The surface covered by this antibody Fv was a stretch of loops flanked by helices, on a CBS domain-containing protein from Xanthomonadales. It offered exposed backbone, several arginines and small nonpolar patches. All structures and binding outcomes described here were predicted by computation, and none was measured.

Target sequence: MNVQSIMTPRPRVCSAGVPLAHAARLMLEQDVGEIPVTDDEMRPIGVITDRDIVLRCVAVGGSAQDVTVDSCMTAPAQTVRDDATLEECAQLMARHRIRRVPIVDANGAICGIVAQADLEATDARSLKQQVAERVSTPH

Starting Fv: VH: QVQLVQSGAEVKKPGASVKVSCKASGYIFSYSDMHWVRQAPGQGLEWMGYIDPFSGRTKYNEKFKGKATMTSDTSASTAYMELSSLRSDDTAVYYCAREIDYDQDKFYWGQGTTVTVSS VL: DIVMTQSPSTLSASVGDRVTITCKASQSIRYYLAWYQQKPGKAPKLLISDADDLQSGVPSRFSGSGSGTEFTLTISSLQPDDFATYFCQQTMFYAFTFGQGTKLEIK

Computed backbone of the complex, before any changes:
């Protein structure tokens, strides 16, 4: 089973040169705390978080309408290929202590996101399946 | 509440160009991607691409690269799709479709614009 | 590109019939499938999103099922207003692709 089976496809992203206020609007619309930052070919170059905006813009007296994403983002982005297994994805997320990871296609372009909750939901379904198999008895 | 009103039917000769407009109301225009879909007479639907009105970023179906150009004017809440070097097989109905900003799998469609290319 | 294949291409039925239209994807699209109804001269109308999520204002006689690569649209009791062309669409990957359509005709 690969990451395509659990990922959220076609995630909202932003460009490095847009204002932080735009990234914040995307966070509001998507109900998320972070947005992938990509180049013109949709390749991840970083991640902008609500914490980045607070600590690197607001706390130092900046304006989210004037400060751009690239000045505050976390770079480089960690990514997982779209043909990776769920185990490989989970290991990378654990190693880097990240709860969300962009999924990239063969060209390096973002095609999805896996969140920790997506992996946890899959584990719950897998356990439920194992119980059903053990309690099923033919007549 | 959401309305997408497209420009009227066009009749063009081969080699000309056409620019179809899609005027939006009932939502904040820059917050949603605008998609374009074509339907040749008696045929199915083909996704052409989208524009993000906030940034101007576009994504095209490879089939329509070099044929279609998508633009927008946020001050007019209007998206445009221009077809160049028209041929008879460009005859179709062209739809704009707004991707809903909180549910990317749902679209609201314009009424369609018929483009006819004839000698 | 993901190829979406509908069957049948044309379906003749009478009012009151139960009808079923199928859609196959060339690779898994999980549940990222929509069903549309289109009447002549009109824009497509969204009936079902996410394979089985019936849209507000769409009659309950419409239902969708399936996941992965095989999907079904069912009309439990056909009404006169239901004679139209029906399309499936995958929304998991760009480029978005549509099935070729199923024309539902009155017998």
């Amino acid at each position: 089973m690969n990451v395509q089976s659990i990922m959220t496809p076609r995630p909202r992203v932003c460009s490095a040169g847009v204002p932080l206020a735009h990234a914040a609007r995307l966070m509001l619309e998507q109900d998320v705390g972070e947005i992938p930052v990509t180049d013109d070919e949709m390749r991840p170059i970083g991640v902008i978080t609500d914490r980045d905006i607070v600590l690197r813009c607001v706390a130092v007296g900046g304006s989210a309408q004037d400060v751009t994403v690239d000045s505050c983002m976390t770079a480089p982005a960690q990514t997982v290929r779209d043909d990776a297994t769920l185990e490989e994805c989970a290991q990378l997320m654990a190693r880097h202590r990240i709860r969300r990871v962009p999924i990239v296609d063969a060209n390096g372009a973002i095609c999805g996101i896996v969140a920790q909750a997506d992996l946890e939901a899959t584990d719950a379904r897998s356990l439920k399946q194992q119980v059903a198999e053990r309690v099923s008895t033919p007549h | 509440q959401v309305q997408l009103v497209q420009s009227g039917a066009e009749v063009k000769k081969p080699g000309a160009s056409v620019k179809v407009s899609c005027k939006a109301s009932g939502y904040i225009f820059s917050y949603s991607d605008m998609h374009w879909v074509r339907q040749a007479p008696g045929q199915g639907l083909e996704w052409m691409g989208y524009i993000d009105p906030f940034s101007g970023r576009t994504k095209y179906n490879e089939k329509f690269k070099g044929k279609a150009t998508m633009t927008s004017d946020t001050s007019a809440s209007t998206a445009y799709m221009e077809l160049s070097s028209l041929r008879s097989d460009d005859t179709a109905v062209y739809y704009c479709a707004r991707e809903i900003d909180y549910d990317q799998d749902k679209f609201y469609w314009g009424q369609g614009t018929t483009v006819t290319v004839s000698s | 590109d993901i190829v979406m294949t509908q069957s049948p291409s044309t379906l003749s039925a009478s009012v009151g019939d139960r009808v079923t239209i199928t859609c196959k994807a060339s690779q898994s699209i999980r549940y990222y499938l929509a069903w549309y109804q289109q009447k002549p001269g009109k824009a497509p109308k969204l009936l079902i999103s996410d394979a089985d999520d019936l849209q507000s204002g769409v009659p309950s006689r419409f239902s969708g099922s399936g996941s992965g690569t095989e999907f079904t649209l069912t009309i439990s009791s056909l009404q006169p207003d239901d004679f139209a062309t029906y399309f499936c669409q995958q929304t998991m990957f760009y480029a978005f692709t549509f099935g070729q359509g199923t024309k539902l005709e009155i017998k």

Binder residues are marked HC (heavy chain) or LC (light chain) and numbered sequentially along each chain; unmarked residues belong to the target. Initially, the LC covered Gln4 to Arg10, while the HC reached from Arg10 to the helix bearing His22, Arg25 and Glu29, and across to Thr38. Each mutant was compared with the parent sequence, the best design up to that point.

## Mutant 1

HC Q104R with LC M92F ranked better, and both were carried forward. HC Arg104 kept the glutamine's hydrogen bond to the Arg10 backbone and its contact with Arg12, despite their positive charges. LC Phe92, like the methionine, lay against Pro9, and LC Phe93 gained Met7 and Cys111. Aromatic rings stack well on proline, but either substitution could have supplied the benefit.

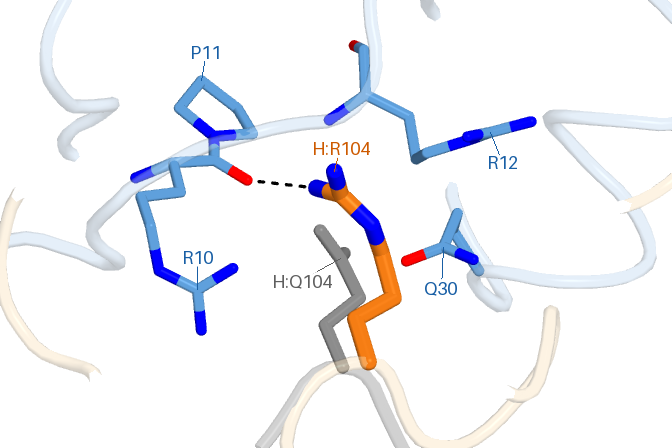
HC Q104R near Arg10 and Arg12, with the old side chain gray, the new one orange and target residues blue. Dashes in these pictures mark polar contacts in a single prediction; a bond that most other predictions lack is treated as absent in the text.

## Mutant 2

The predicted effect of HC F54S and R57Q with LC Y94F and F96M was strongly negative. The small HC Ser54 kept His22 but lost Val18 and Pro19. HC Gln57 bonded to Ser15 and Asp40, giving up Thr38 and Asp39. Arg10 lost both its contact with LC position 96 and its salt bridge to HC Asp105.

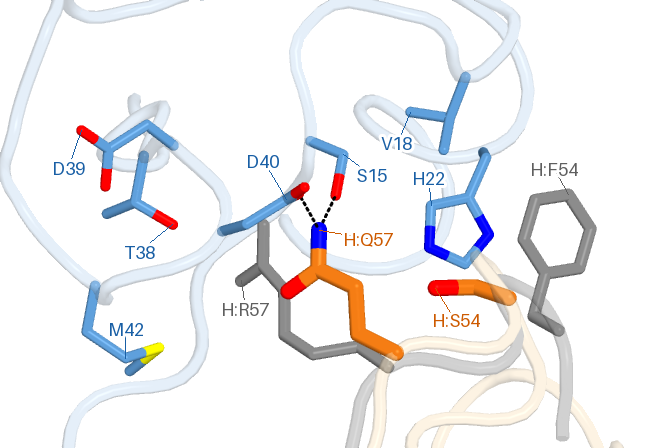
HC R57Q and F54S with Ser15, Val18, His22, Thr38 and Asp40.

## Mutant 3

HC D33E and D101Y with LC Q27Y and Y94Q ranked worse. Although still acidic, the longer HC Glu33 lost the salt bridge to Arg12. LC Tyr27 gained a hydrogen bond to Gln4, but LC Phe93 lost Gln4, Met7 and Cys111, perhaps a poor exchange.

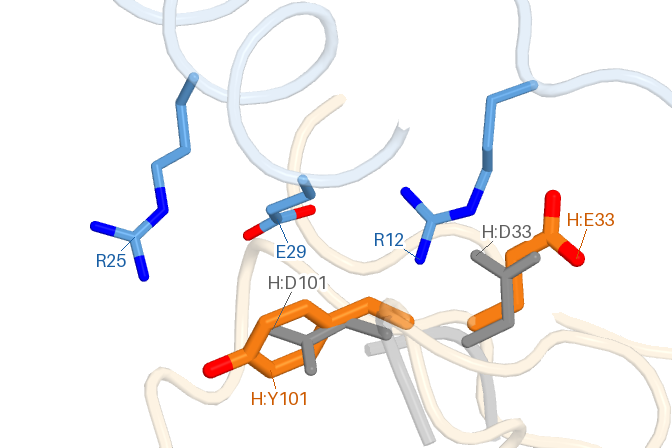
HC D101Y and D33E with Arg12, Arg25 and Glu29.

## Mutant 4

HC S30T, F54V and Y102D with LC R30E were expected to hurt badly. The Fv could not be placed reliably, so its new contacts were unknown. LC Arg30 had donated hydrogen bonds to the backbone of Gln4, Ser5 and Met7, which a glutamate side chain cannot ordinarily do.

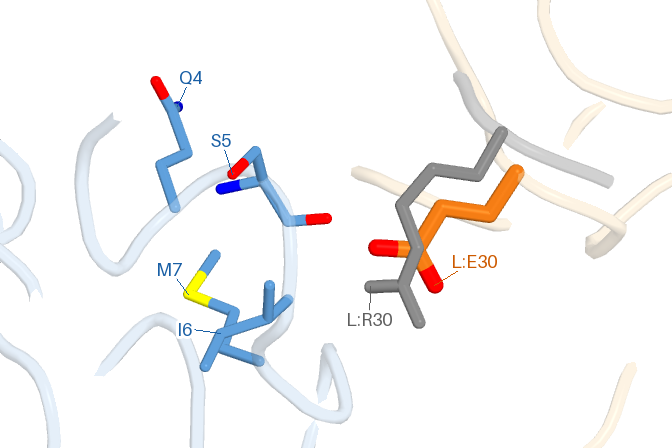
LC R30E with Gln4, Ser5, Ile6 and Met7.

## Mutant 5

Combining HC F54M and R57K with LC T91S and F92Y was predicted to diminish binding greatly. The Fv settled in a different orientation. HC Lys57 only grazed Asp40, lacking the arginine's hydrogen bonds, LC Ser91 lost Arg10, and LC Tyr92 met Met42 instead of Pro9.

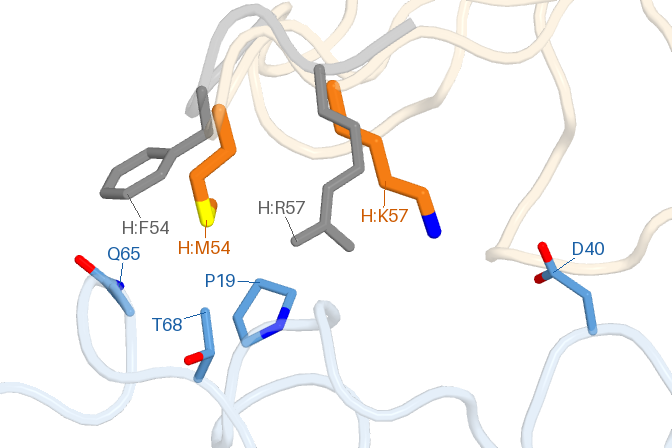
HC R57K and F54M near Pro19 and Asp40, with the old binder laid onto the new pose.

## Mutant 6

HC S55Q and D101H were predicted to boost binding, and both entered the parent sequence. Where serine had made no lasting contact, the longer HC Gln55 hydrogen-bonded to Ser15 and rested against Val18. HC His101 kept the Glu29 contact and the backbone bond to Gln30 while removing a negative charge beside Glu29. Added reach, reduced repulsion or both may have helped.

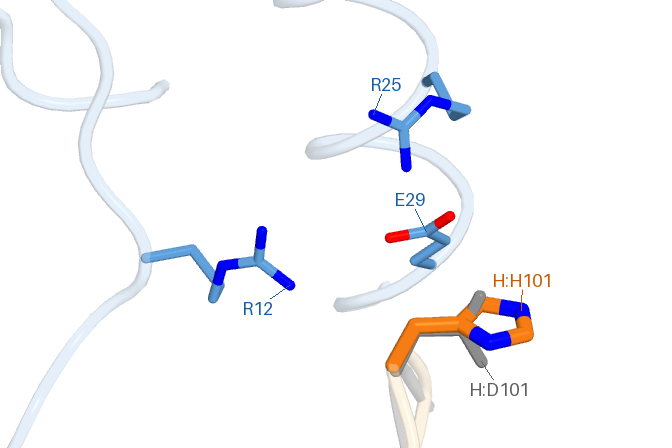
HC D101H with Arg12, Arg25 and Glu29.

## Mutant 7

HC F54H with LC Y32W ranked far worse. The more polar HC His54 retained His22 but lost Val18 and Pro19, while LC Trp32 simply preserved the Pro9 contact. Indirect losses may have mattered, including the bonds from HC Asp105 and LC Tyr94 to Arg10.

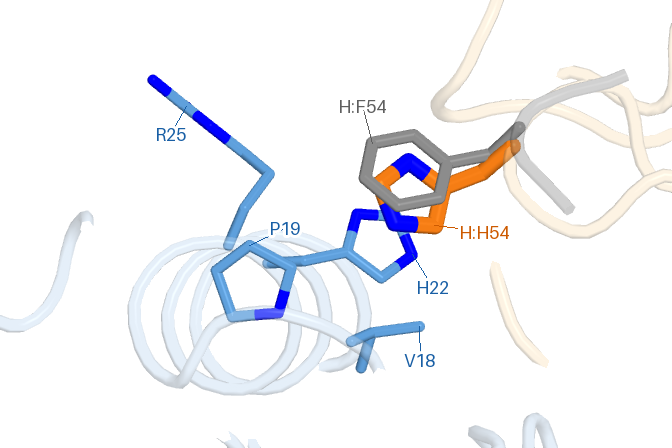
HC F54H with Val18, Pro19, His22 and Arg25.

## Mutant 8

For HC Y31D and T58K, the predicted effect was neutral, and the parent sequence stayed. HC Asp31 replaced the tyrosine's packing against Arg25 with a salt bridge, but sat near the like-charged Glu29, possibly cancelling the gain. HC position 58 made no stable contact with either side chain.

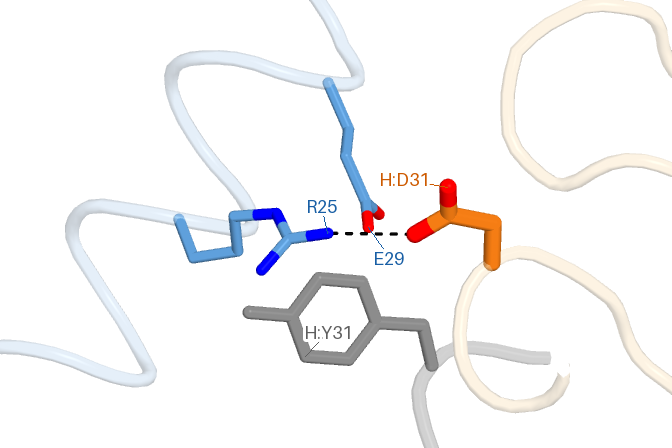
HC Y31D with Arg25 and Glu29.

## Mutant 9

HC Y31W and H101Q with LC T91Y and F92T were expected to hurt. HC Trp31 still met Arg25, and HC Gln101 exchanged the Gln30 hydrogen bond for one to Glu29. LC Tyr91 added packing against Arg10, but the smaller LC Thr92 lost Gln4, and LC Phe93 lost Gln4 and Met7. This thinner coverage may have outweighed the additions.

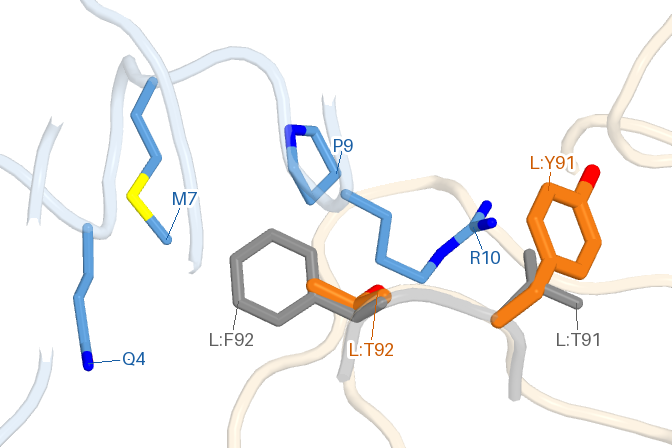
LC F92T and T91Y with Gln4, Met7, Pro9 and Arg10.

## Mutant 10

HC Q55F with the reversion HC R104Q had a strongly negative predicted effect. No dependable binding geometry emerged. Phenylalanine cannot make the side-chain hydrogen bonds that HC Gln55 made to Ser15, though removing HC Arg104 may also have contributed.

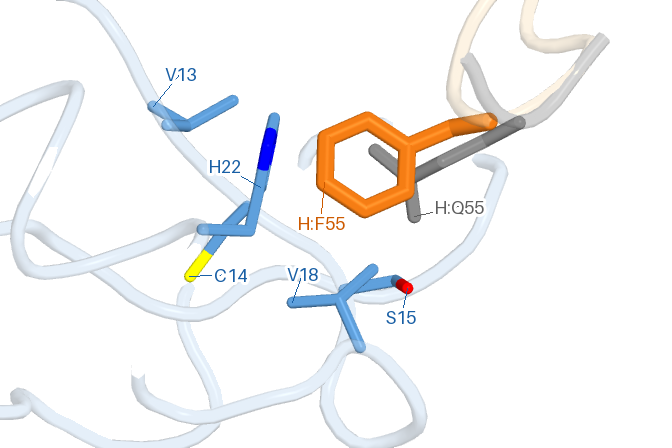
HC Q55F near Ser15, Val18 and His22, with the mutant laid onto the earlier design's pose.

## Mutant 11

HC R57L, T58K and D105N with LC F93M ranked better, and all four joined the parent sequence. HC Leu57 gave up bonds to Thr38, Asp39 and Asp40, and LC Met93 kept only Cys111. HC Asn105 now hydrogen-bonded to Arg10, whose salt bridge passed to HC Glu99, while HC Gln55 gained the Val13 backbone and His22. With so much lost, the contacts did not readily explain the improvement.

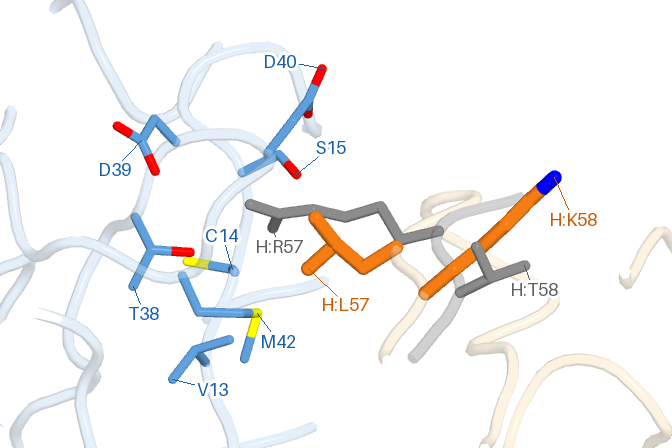
HC R57L and T58K with Ser15, Thr38, Asp39, Asp40 and Met42.

## Mutant 12

HC N105Y with LC F92Y was predicted to diminish binding sharply. The bulky HC Tyr105 lost the hydrogen bond to Arg10, as did the backbone of HC Arg104. LC Tyr92 bonded to the Gln4 backbone but no longer lay against Gln4 or Met7.

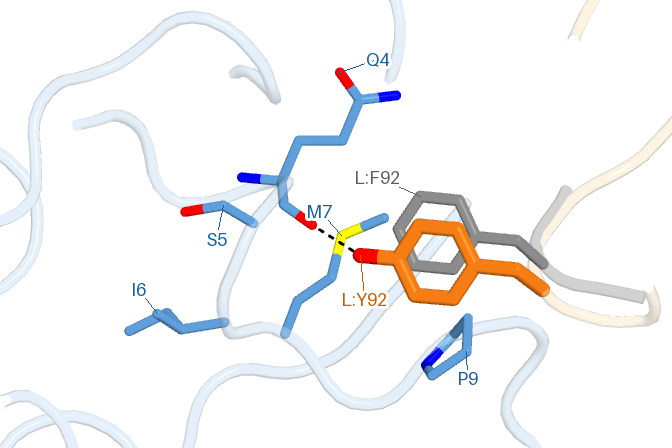
LC F92Y with Gln4, Met7 and Pro9.

## Mutant 13

The pair LC T91E and F92D ranked far worse. LC Glu91 formed a salt bridge with Arg10, but Arg10 lost the backbone-mediated bonds from LC position 91 and HC Arg104. LC Asp92 merely brushed Pro9, where phenylalanine had covered Gln4, Met7 and Pro9. Charge pairing apparently could not replace that fit.

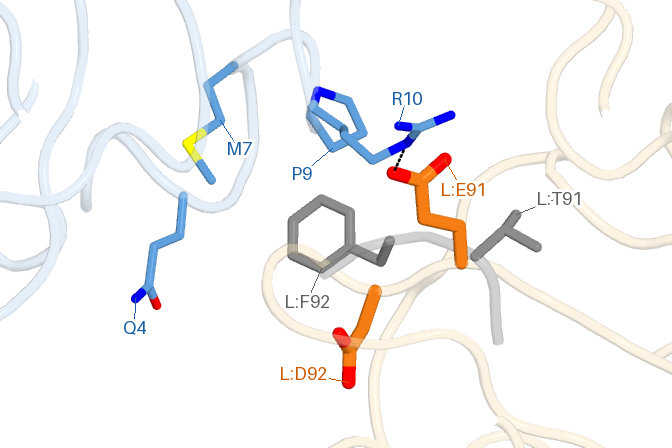
LC F92D and T91E with Gln4, Met7, Pro9 and Arg10.

## Mutant 14

LC R30Y and M93Y were expected to hurt greatly. LC Tyr30 touched Gln4 and Ser5 but made none of the arginine's bonds to the target backbone. New hydrogen bonds from LC Tyr93 to Gln4 and Asp82 seemingly did not compensate.

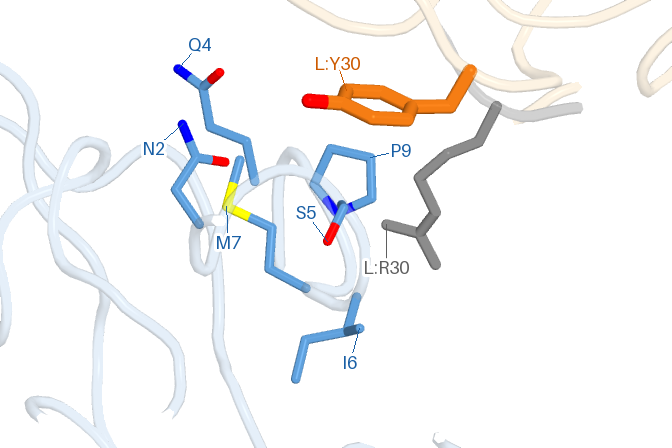
LC R30Y with Gln4, Ser5, Ile6 and Met7.

## Mutant 15

HC Y31D and F54E left the ranking about unchanged and were not kept. HC Asp31 lost Arg25 and again sat near Glu29. HC Glu54 lost Val18 but hydrogen-bonded to His22, as did HC Gln55, suggesting that polar bonding could stand in for aromatic packing here.

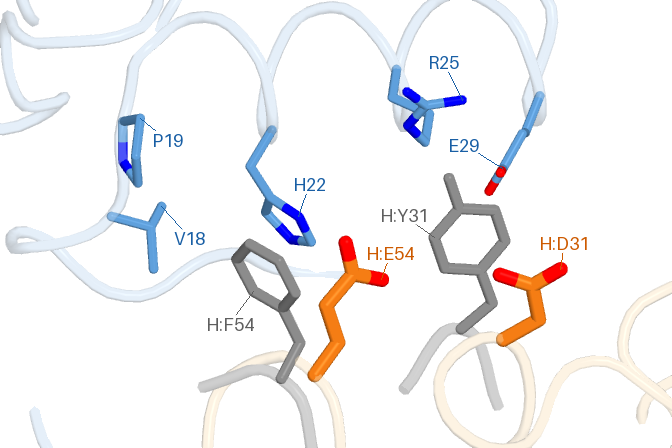
HC F54E and Y31D with Val18, His22, Arg25 and Glu29.

## Mutant 16

With HC D33N and LC R30S, the predicted effect was strongly negative. HC position 33 only skimmed Arg12 before and after. The short LC Ser30 lost the arginine's entire hold on Gln4 through Met7, making it the likelier cause.

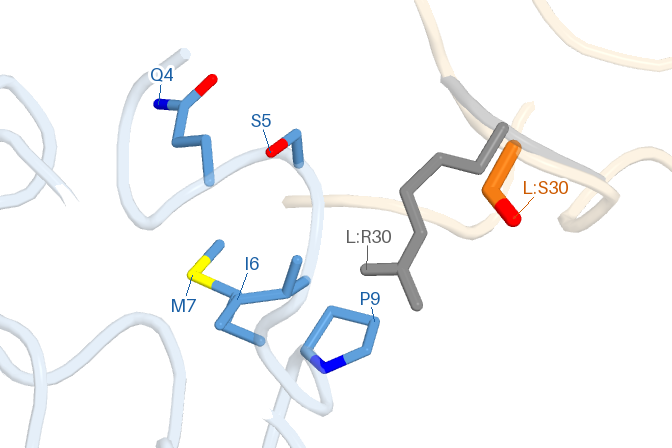
LC R30S with Gln4, Ser5, Ile6 and Met7.

## What the predictions favored

Mutant 11 was the best design, ranking far better than the start, with a confidently predicted interface. It carried HC S55Q, R57L, T58K, D101H, Q104R and D105N, plus LC M92F and F93M.

Final Fv: VH: QVQLVQSGAEVKKPGASVKVSCKASGYIFSYSDMHWVRQAPGQGLEWMGYIDPFQGLKKYNEKFKGKATMTSDTSASTAYMELSSLRSDDTAVYYCAREIHYDRNKFYWGQGTTVTVSS VL: DIVMTQSPSTLSASVGDRVTITCKASQSIRYYLAWYQQKPGKAPKLLISDADDLQSGVPSRFSGSGSGTEFTLTISSLQPDDFATYFCQQTFMYAFTFGQGTKLEIK

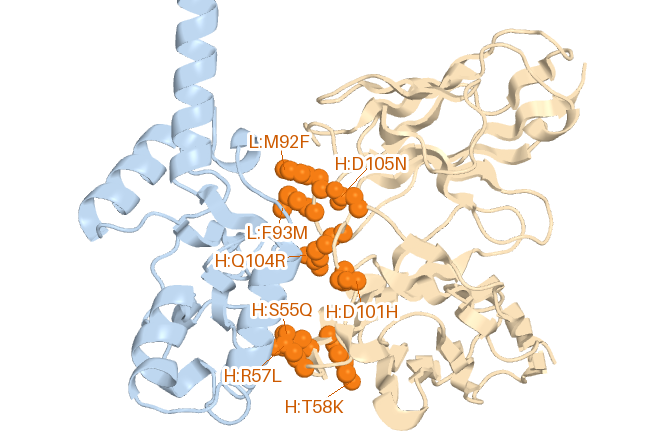
The final complex, with the target pale blue, the binder pale orange and side chains that differ from the start as orange spheres.

Because substitutions always came in groups, preferences at single positions remained inferences. On the LC, the predictions favored arginine at position 30, donating hydrogen bonds to the backbone of Gln4, Ser5 and Met7, and phenylalanine at position 92, covering Pro9. They favored keeping Arg10 enclosed by the charge of HC Glu99, hydrogen bonds from HC Arg104, HC Asn105 and the LC Thr91 backbone, and the rings of LC Tyr94 and LC Phe96.

Elsewhere on the HC, they favored glutamine at position 55 to reach the Val13 and Ser15 backbone, and histidine at position 101 beside Glu29. HC position 54 accepted either phenylalanine against Val18 and His22 or glutamate bonded to His22.

The predictions disfavored mutants that replaced LC Arg30, put a polar group at LC position 92, or crowded Arg10 with larger side chains at LC position 91 or HC position 105, even when new bonds formed.